# A nanobody against ribosomal protein bL21

A glutamine stands out on the strands that form this site, a polar side chain with valines and a leucine for neighbors. It belongs to bL21, a protein of the bacterial large ribosomal subunit. All structures and binding outcomes here are computed, with no affinity measurement behind them.

Target sequence: MYAVVVTGGKQYRVSEGDVVYVEKLNAEVESTIELDNVLVVSKDNGELVVGKPVVEGAKVSAKVLAQGKEKKVIVFKYKRKKDYRKKQGHRQAYTKIQIEKINA

Starting nanobody: QVQLQESGGGLVQPGGSLRLSCAASGSLDSDYLMGWYRQAPGKQREPVAISLNDDLPVYAEPVKGRFTISRDNAQNKVYLQMNSLKPEDTAVYYCWLRHITGEDGSWGQGTQVTVSS

Folding the sequences together gives this model.
């Protein structure tokens, strides 16, 4: 069984046990969250259920593993005097989650 | 209002291939679900393959590994490559799209696919 969920304006195809990096969610590390914007469920019986707009009653529970940001790119200029480190644009915040249960 | 036109259906032998094409008229963006449903005689219309944003395809299990959905957003088209066709794939195939937040979708007129020796 897998589901397609929307969170943070992005779509993720997930199965139970998957570790996924999603757009930042306001949740405590080690807490359990519920994603209910489920667009599609592929059931174990092979049925594909498409939401209108969401699959009614479908929910995905996940554990928050970490909160973070993408690593900055650091460029070292060894030919010049000192190392030069400067932020390169915007770092995107993310939430690392592990999918615990797909209830469909 | 979006209008859909399917093409590429026909009669094919078991084990054969067909490529369905669907052209959408109107303005589309990446927030549409696009795909294919099918309806065999006496049965309900069922989803076959859906292409979500970011080229994220999903398939009904009976067609997984045999059918491939693709979309061309620049031309507002969606395709269904159907390989290793079986008699049970015989149906009218409908192009379908829906805005990601919409309740109802738009349907094409359908194209007949017949798999028979």
């Amino acid at each position: 069984m897998y589901a397609v969920v929307v969170t943070g304006g992005k779509q993720y195809r997930v199965s139970e046990g998957d570790v996924v990096y999603v757009e930042k969610l306001n949740a405590e590390v080690e807490s359990t969250i519920e994603l209910d914007n489920v667009l599609v469920v592929s059931k174990d019986n092979g049925e594909l259920v498409v939401g209108k707009p969401v699959v009614e009653g479908a929910k995905v529970s996940a554990k928050v593993l970490a909160q973070g940001k993408e690593k900055k790119v650091i460029v070292f200029k060894y030919k010049r005097k000192k190392d030069y480190r400067k932020k390169q644009g915007h770092r995107q915040a993310y939430t690392k989650i592990q999918i615990e249960k797909i209830n469909a | 209002q979006v209008q859909l036109q399917e093409s590429g259906g026909g009669l094919v032998q078991p084990g054969g291939s067909l490529r369905l094409s669907c052209a959408a008229s109107g303005s589309l963006d990446s927030d549409y679900l696009m795909g294919w449903y099918r309806q065999a005689p006496g049965k309900q219309r069922e989803p076959v393959a859906i292409s979500l944003n970011d080229d994220l395809p999903v398939y009904a299990e009976p067609v997984k590994g045999r059918f491939t959905i693709s979309r061309d957003n620049a031309q507002n088209k969606v395709y269904l490559q159907m390989n290793s066709l079986k008699p049970e794939d015989t149906a009218v195939y409908y192009c379908w799209l829906r805005h990601i937040t919409g309740e109802d979708g738009s349907w094409g007129q359908g194209t007949q696919v017949t798999v028979s020796s």

Residues are numbered sequentially along each chain, without an antibody numbering scheme. The glutamine is target Q11. Around it lies a hydrophobic face that includes target Y2, V4, L39, V40, L48 and V50, bordered by R13 and by the G51, K52 and P53 loop. The nanobody meets this surface with CDR2, CDR3 and some framework.

Every substitution is in the binder. Each design is built on and compared with the working design, the best so far, which is initially the starting nanobody.

## The hydrophobic face and the target loop

Design 1 is I50Q/T101I/G102E. In CDR2, I50 grazes target L48 and V50, while T101 and G102 in CDR3 brush the target loop. The design ranks far worse, and no reliable pose emerges. A polar glutamine may suit the hydrophobic face poorly, though the other substitutions could share responsibility.

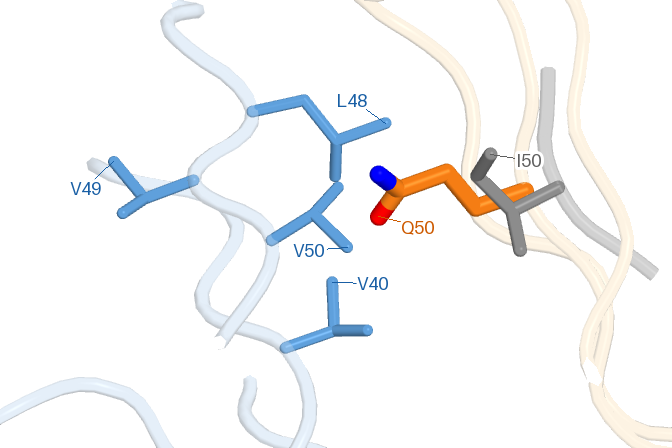
I50Q on the earlier pose near target V40, L48 and V50, with the old side chain gray, the new one orange and target residues blue. These views use one predicted model apiece and draw its polar contacts as dashes; a bond that most other predictions lack is treated as absent in the text.

Design 2, I50M/L56Q/E103D, revisits I50 and also changes L56, which rests on target Q11 and R13, and E103, which skims the loop. Predicted affinity falls. Binder M50 and Y37 pack against target V50, but Q56 hardly reaches R13 and leaves Q11. Losing the leucine's packing may outweigh the gains.

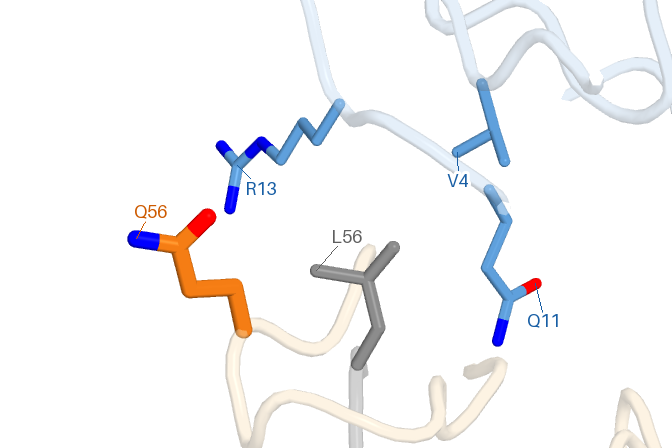
L56Q beside target V4, Q11 and R13.

In design 3, N53S/W96Y/R98S, the outgoing N53 bonds through its backbone to target Q11, W96 covers target V50, and R98 hydrogen-bonds to the backbone of target G51 and P53. The combination is computed to be unfavorable. S53 bonds to Q11, but Y96 slips off V50 and S98 loses the loop bonds, probably because serine lacks the reach.

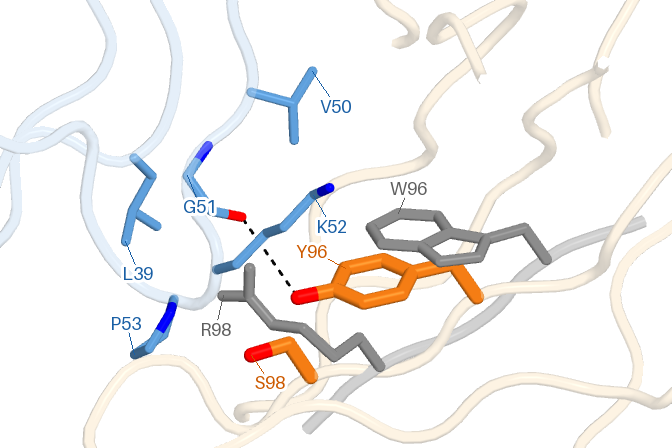
R98S and W96Y near target V50, G51, K52 and P53.

Design 4, T101N/G102S/G105E, alters two light contacts with the target loop and a glycine with no steady partner. Predicted binding is essentially unchanged, and the working design stays. E105 does form a salt bridge with target K52, but an exposed ion pair competes with water and may be worth little.

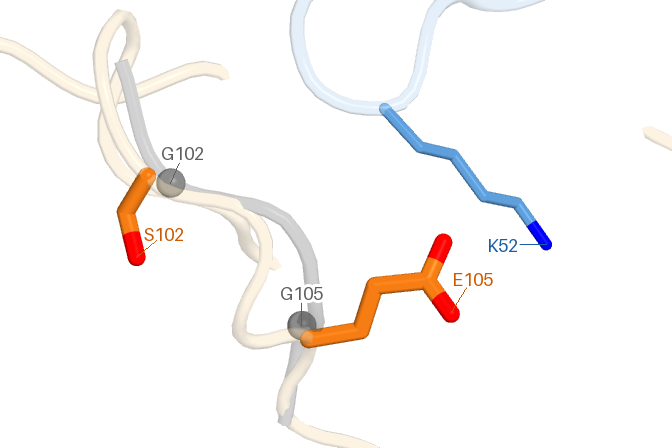
G102S and G105E beside target K52.

Design 5 is L52K/N53H/R98K. Besides changing N53 at the glutamine and R98 at the loop, it replaces L52, which nestles against target V4, Q11 and L39. This is predicted to impair binding severely, and the model cannot place the binder with confidence. Burying a lysine at binder position 52 is probably costly, and lysine at 98 offers less hydrogen bonding than arginine.

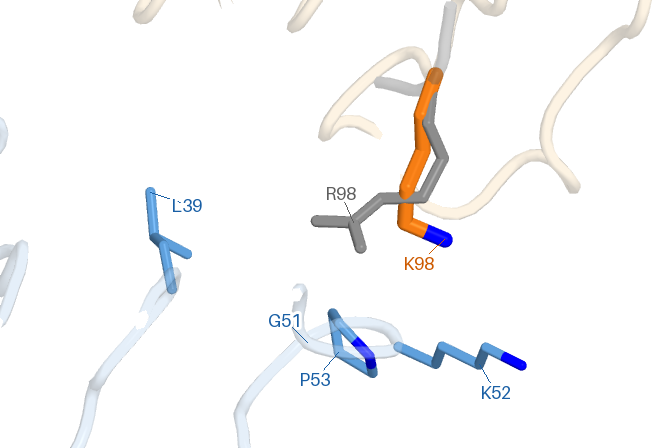
R98K laid onto the earlier pose, near target G51, K52 and P53.

## CDR2 along the target strands

Design 6, V58I/T101L/G102S, enlarges V58, which packs against target Y2 and L48, and changes two residues that brush the loop. It ranks worse. I58 keeps L48 but trades Y2 for R13, suggesting that the extra carbon fits awkwardly, despite added packing from binder L33 and I50.

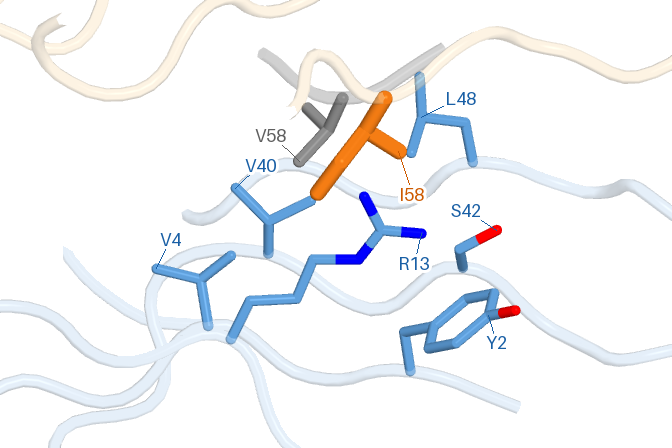
V58I among target Y2, R13 and L48.

Design 7 combines L56F/V58L/R98V, replacing the leucine on target Q11 and R13, the valine on Y2 and L48, and the arginine at the loop. The set is predicted to diminish binding. L58 adds target V40, but F56 leaves Q11 and binder P57 loses its backbone bond to R13. V98 packs on target P53 without hydrogen bonding, so the added hydrophobic contact apparently cannot repay the polar losses.

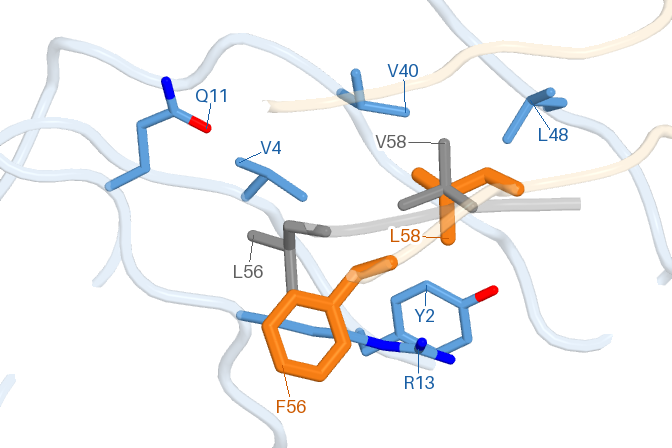
V58L and L56F near target Y2, Q11, R13, V40 and L48.

Design 8, V58A/T101R/E103D, shrinks that same valine and alters two glancing contacts with the loop. Predicted affinity drops. A58 retains target Y2 but not L48, and binder L56 comes away from R13. Since larger and smaller replacements both appear in poorer designs, valine may be the size that fits.

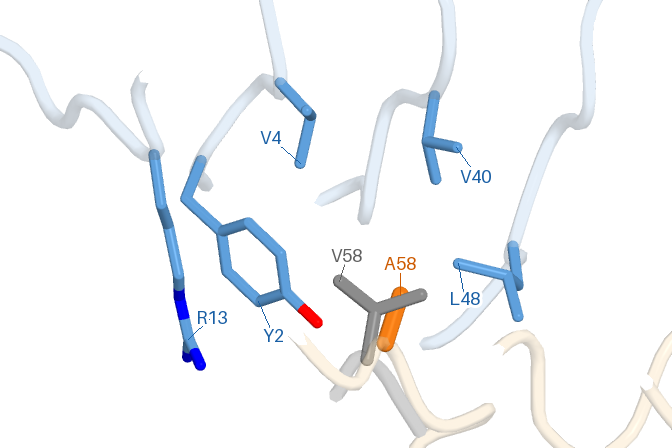
V58A near target Y2, R13 and L48.

Design 9 is L52I/N53T/G102S. L52 lies against target V4, Q11 and L39, N53 bonds to and packs on Q11, and G102 skims the loop. Predicted affinity rises sharply, and this becomes the working design. I52 keeps V4 and Q11 while exchanging L39 for V40, and T53 hydrogen-bonds to and packs on Q11. Binder K64 also comes near the like-charged target R13.

Both new CDR2 residues are beta-branched, which may firm up the local backbone and improve the fit. They are likelier contributors than G102S, already seen in designs 4 and 6, but neither is tested alone.

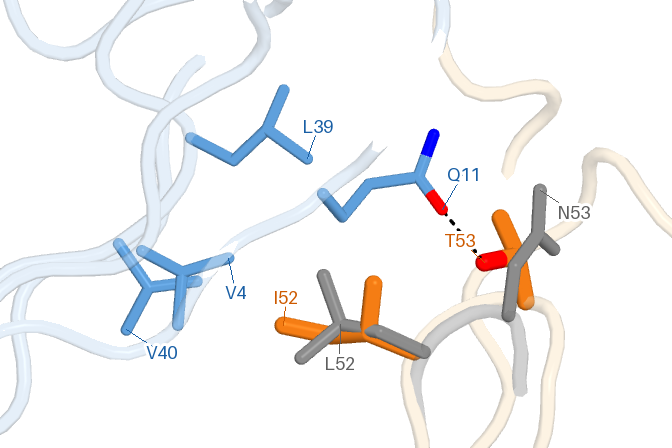
L52I and N53T beside target V4, Q11, L39 and V40.

Design 10, L56R/T101I/E103D, replaces L56, now resting on target V4 and R13, along with two residues at the loop's edge. The result is computed to be unfavorable. R56 lies against target R13, positive beside positive, and T53 stops packing on Q11. Repulsion plausibly adds to the cost of losing the leucine.

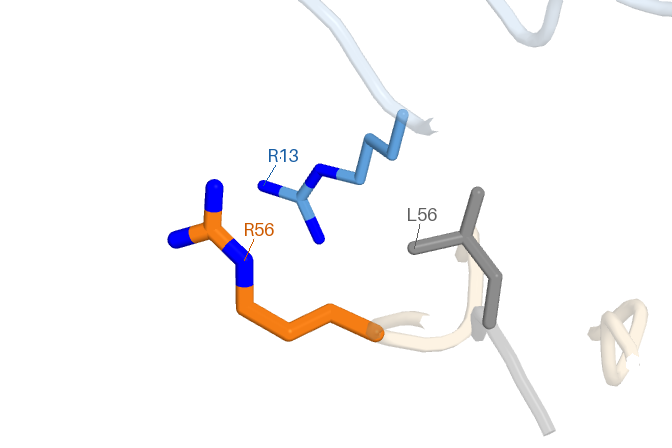
L56R beside target R13, with the old binder laid onto the new pose.

Design 11 is I52Y/R98H/E103Y. It changes the isoleucine on target V4, Q11 and V40, the arginine bonded to the loop, and a glutamate that grazes K52 and P53. The design ranks much worse and has no dependable pose. Tyrosine may be too bulky for the isoleucine's space, and histidine too short to replace arginine.

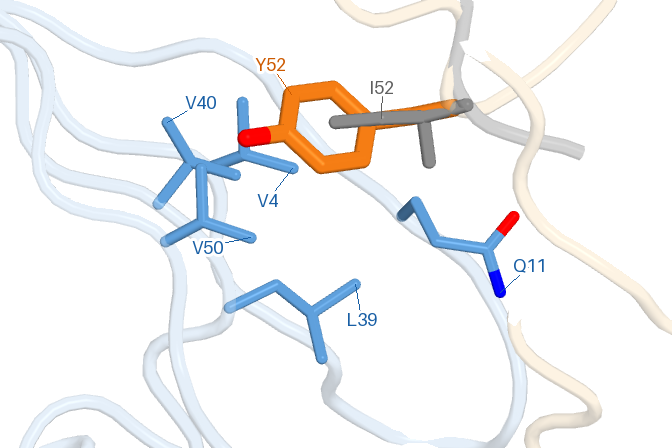
I52Y on the earlier pose, among target V4, Q11, L39 and V40.

In design 12, I50S/Y59H/T101S, all the outgoing contacts are light: I50 with target V50, Y59 with Y2 and L48, and T101 with P53. Predicted affinity falls steeply, with no convincing pose. Such faint contacts do not explain the result. As in design 1, position 50 turns polar, so the isoleucine may help support the binding surface.

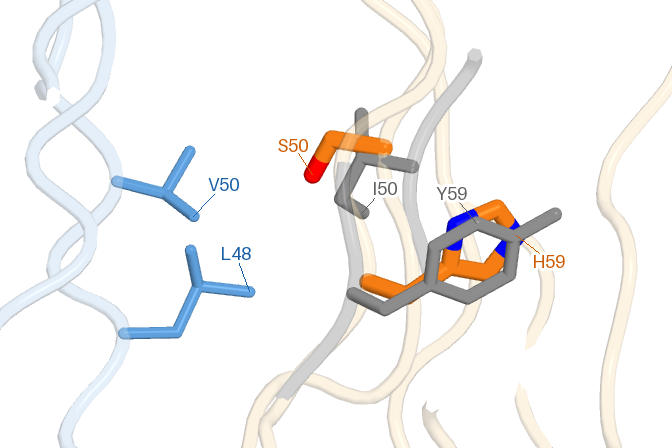
Y59H and I50S near target L48 and V50.

## Around Q11 and across CDR3

Design 13, T53P/Y59R/S102G, changes the threonine bonded to target Q11, the tyrosine grazing Y2 and L48, and a serine beside the loop. It is computed to be strongly unfavorable. The pose shifts: the new proline still contacts Q11, but I52 leaves it and L56 leaves target V4. Proline may distort CDR2, although Y59R could also contribute.

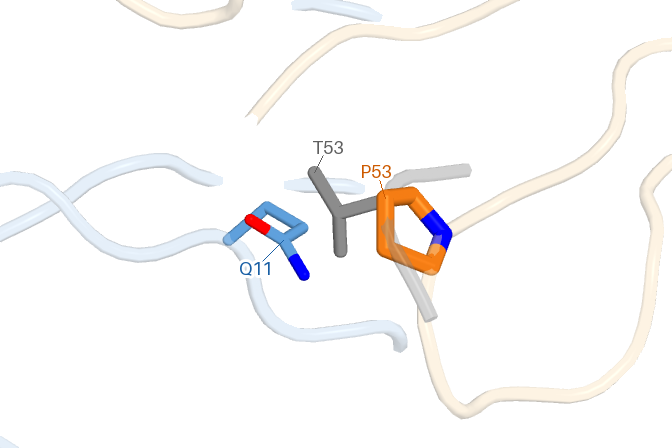
T53P at target Q11, with the old binder laid onto the new pose.

Design 14, Y59L/R98I/E103Y, replaces the loop-bonded R98 and the lightly touching Y59 and E103. This is predicted to diminish binding greatly. I98 and Y103 both pack on the target loop, yet the arginine's hydrogen bonds vanish, as do T53's bond to target Q11 and I100's packing there. Nonpolar contact again seems a poor exchange for hydrogen bonds to backbone.

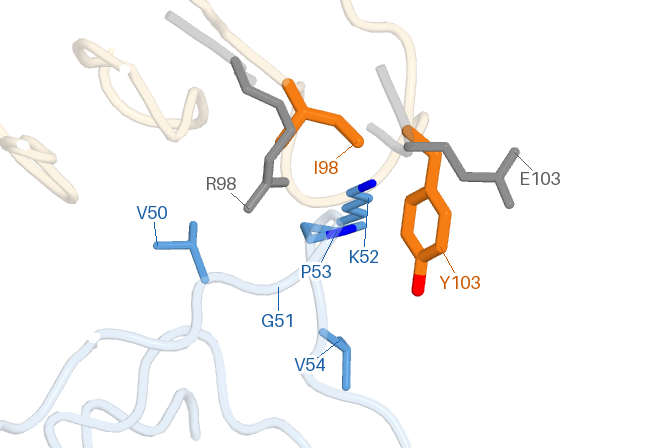
R98I and E103Y beside target G51, K52 and P53.

Design 15 is I52H/T53L/R98L, altering both neighbors at target Q11 and the arginine at the loop. It ranks far worse, leaving the pose uncertain. Histidine may fit poorly against the target's valines, and neither leucine side chain can hydrogen-bond.

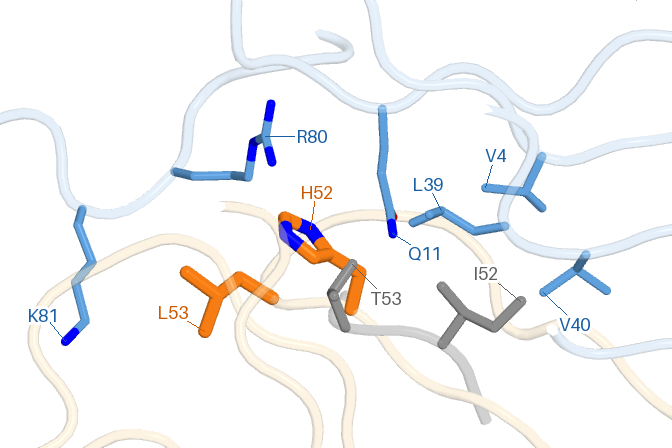
I52H and T53L on the earlier pose, near target V4, Q11, L39 and V40.

Design 16 is D31N/I100E/G105E. I100 packs against target Q11 and L39, while D31 in CDR1 and G105 have no steady partners. The set is predicted to improve binding and becomes the working design. E100 preserves that packing and adds a hydrogen bond to Q11, as T53 gives up its own. N31 grazes Q11, E105 grazes target K52, and I50 settles onto target V50.

Glutamate may suit position 100 because its methylenes can pack while its carboxylate accepts a bond from the glutamine. G105E appeared without benefit in design 4, though the individual contributions remain unresolved.

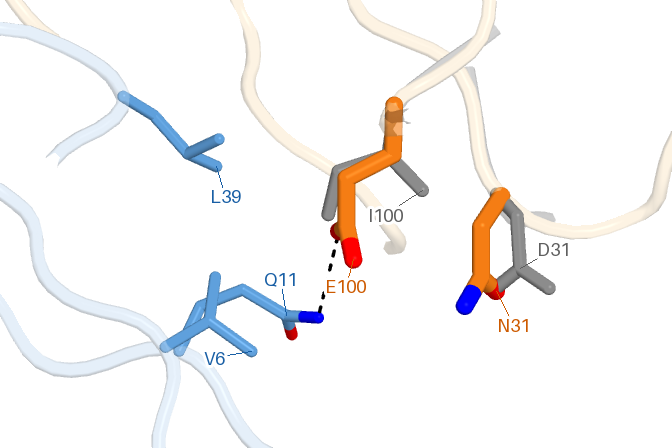
I100E and D31N near target V6, Q11 and L39.

Design 17, D54E/H99Q/E103A, changes two residues without lasting target contact and one that skims the loop. It ranks about level, so it is not carried forward. E54 and Q99 stay clear of the target and A103 touches only lightly, consistent with a peripheral role.

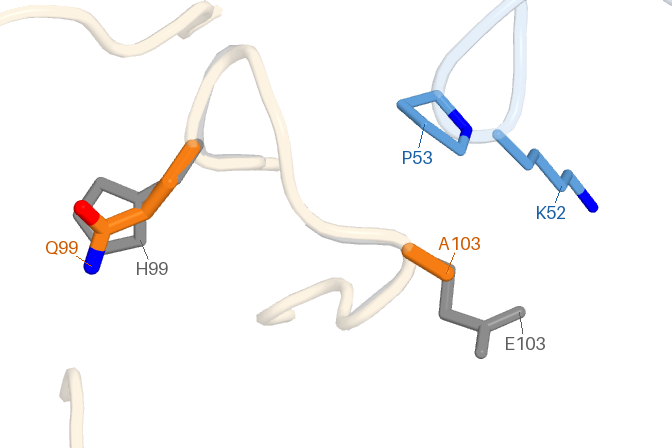
E103A and H99Q with target K52 and P53.

Design 18 is N31L/T53Y/S102V. N31 brushes target Q11, T53 packs against it, and S102 grazes target P53. Predicted affinity falls substantially. L31 and Y53 both bond to Q11 through their backbones, but I52 loses target V40 and L56 loses V4 and Q11. The added bulk may push CDR2 out of its fit.

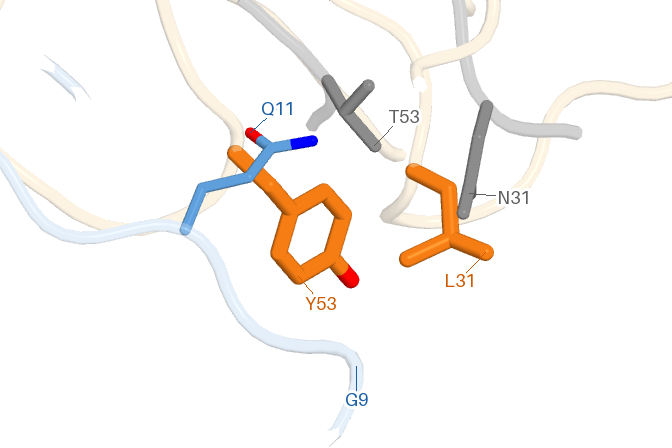
N31L and T53Y near target G9 and Q11.

Design 19, N31R/R98Y/E105F, replaces light contacts with target Q11 and K52, together with the arginine that bonds to and packs on the loop. It is predicted to impair binding heavily, and no trustworthy pose results. Loss of the arginine is a plausible cause, though the accompanying changes cloud the attribution.

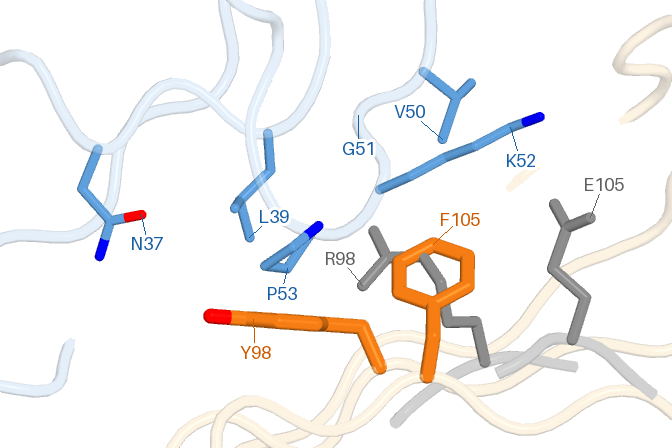
R98Y and E105F on the earlier pose, near target G51, K52 and P53.

## The interface as a whole

The best design overall is design 16, carrying D31N/L52I/N53T/I100E/G102S/G105E. It ranks far better than the start, and its interface is predicted with confidence.

Final sequence: QVQLQESGGGLVQPGGSLRLSCAASGSLDSNYLMGWYRQAPGKQREPVAISITDDLPVYAEPVKGRFTISRDNAQNKVYLQMNSLKPEDTAVYYCWLRHETSEDESWGQGTQVTVSS

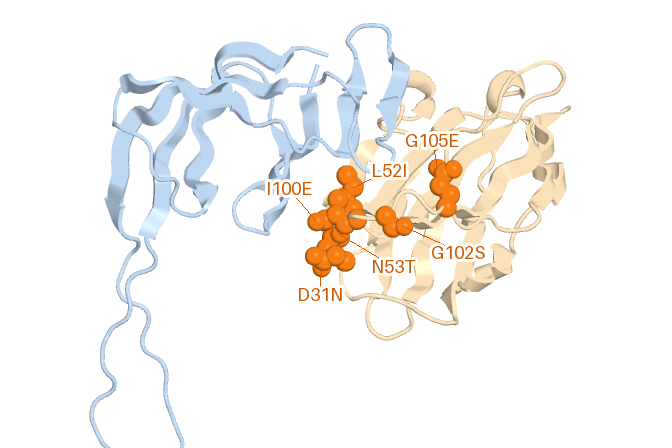
The final complex, with the target pale blue, the binder pale orange and side chains that differ from the start as orange spheres.

The predictions favor compact aliphatic side chains over the hydrophobic face: binder I52 on target V4 and V40, I50 on V50, L56 between V4 and R13, and V58 on Y2 and L48. Binder P47 and W96 add cover over target V50, and Y59, whose backbone bonds to target Y2, is best retained. At target Q11, they favor a small threonine at position 53 and a glutamate at 100 that both packs and hydrogen-bonds.

At the target loop, they favor arginine at 98, bonding to the backbone of G51 and P53. Every design that replaces it ranks worse, though always with other changes. Binder positions 54, 99, 101 to 103 and 105 appear more tolerant. The predictions argue against polar residues at 50, charged or aromatic ones at 52, bulk or proline at 53, resizing V58, and a positive charge at 56 facing target R13.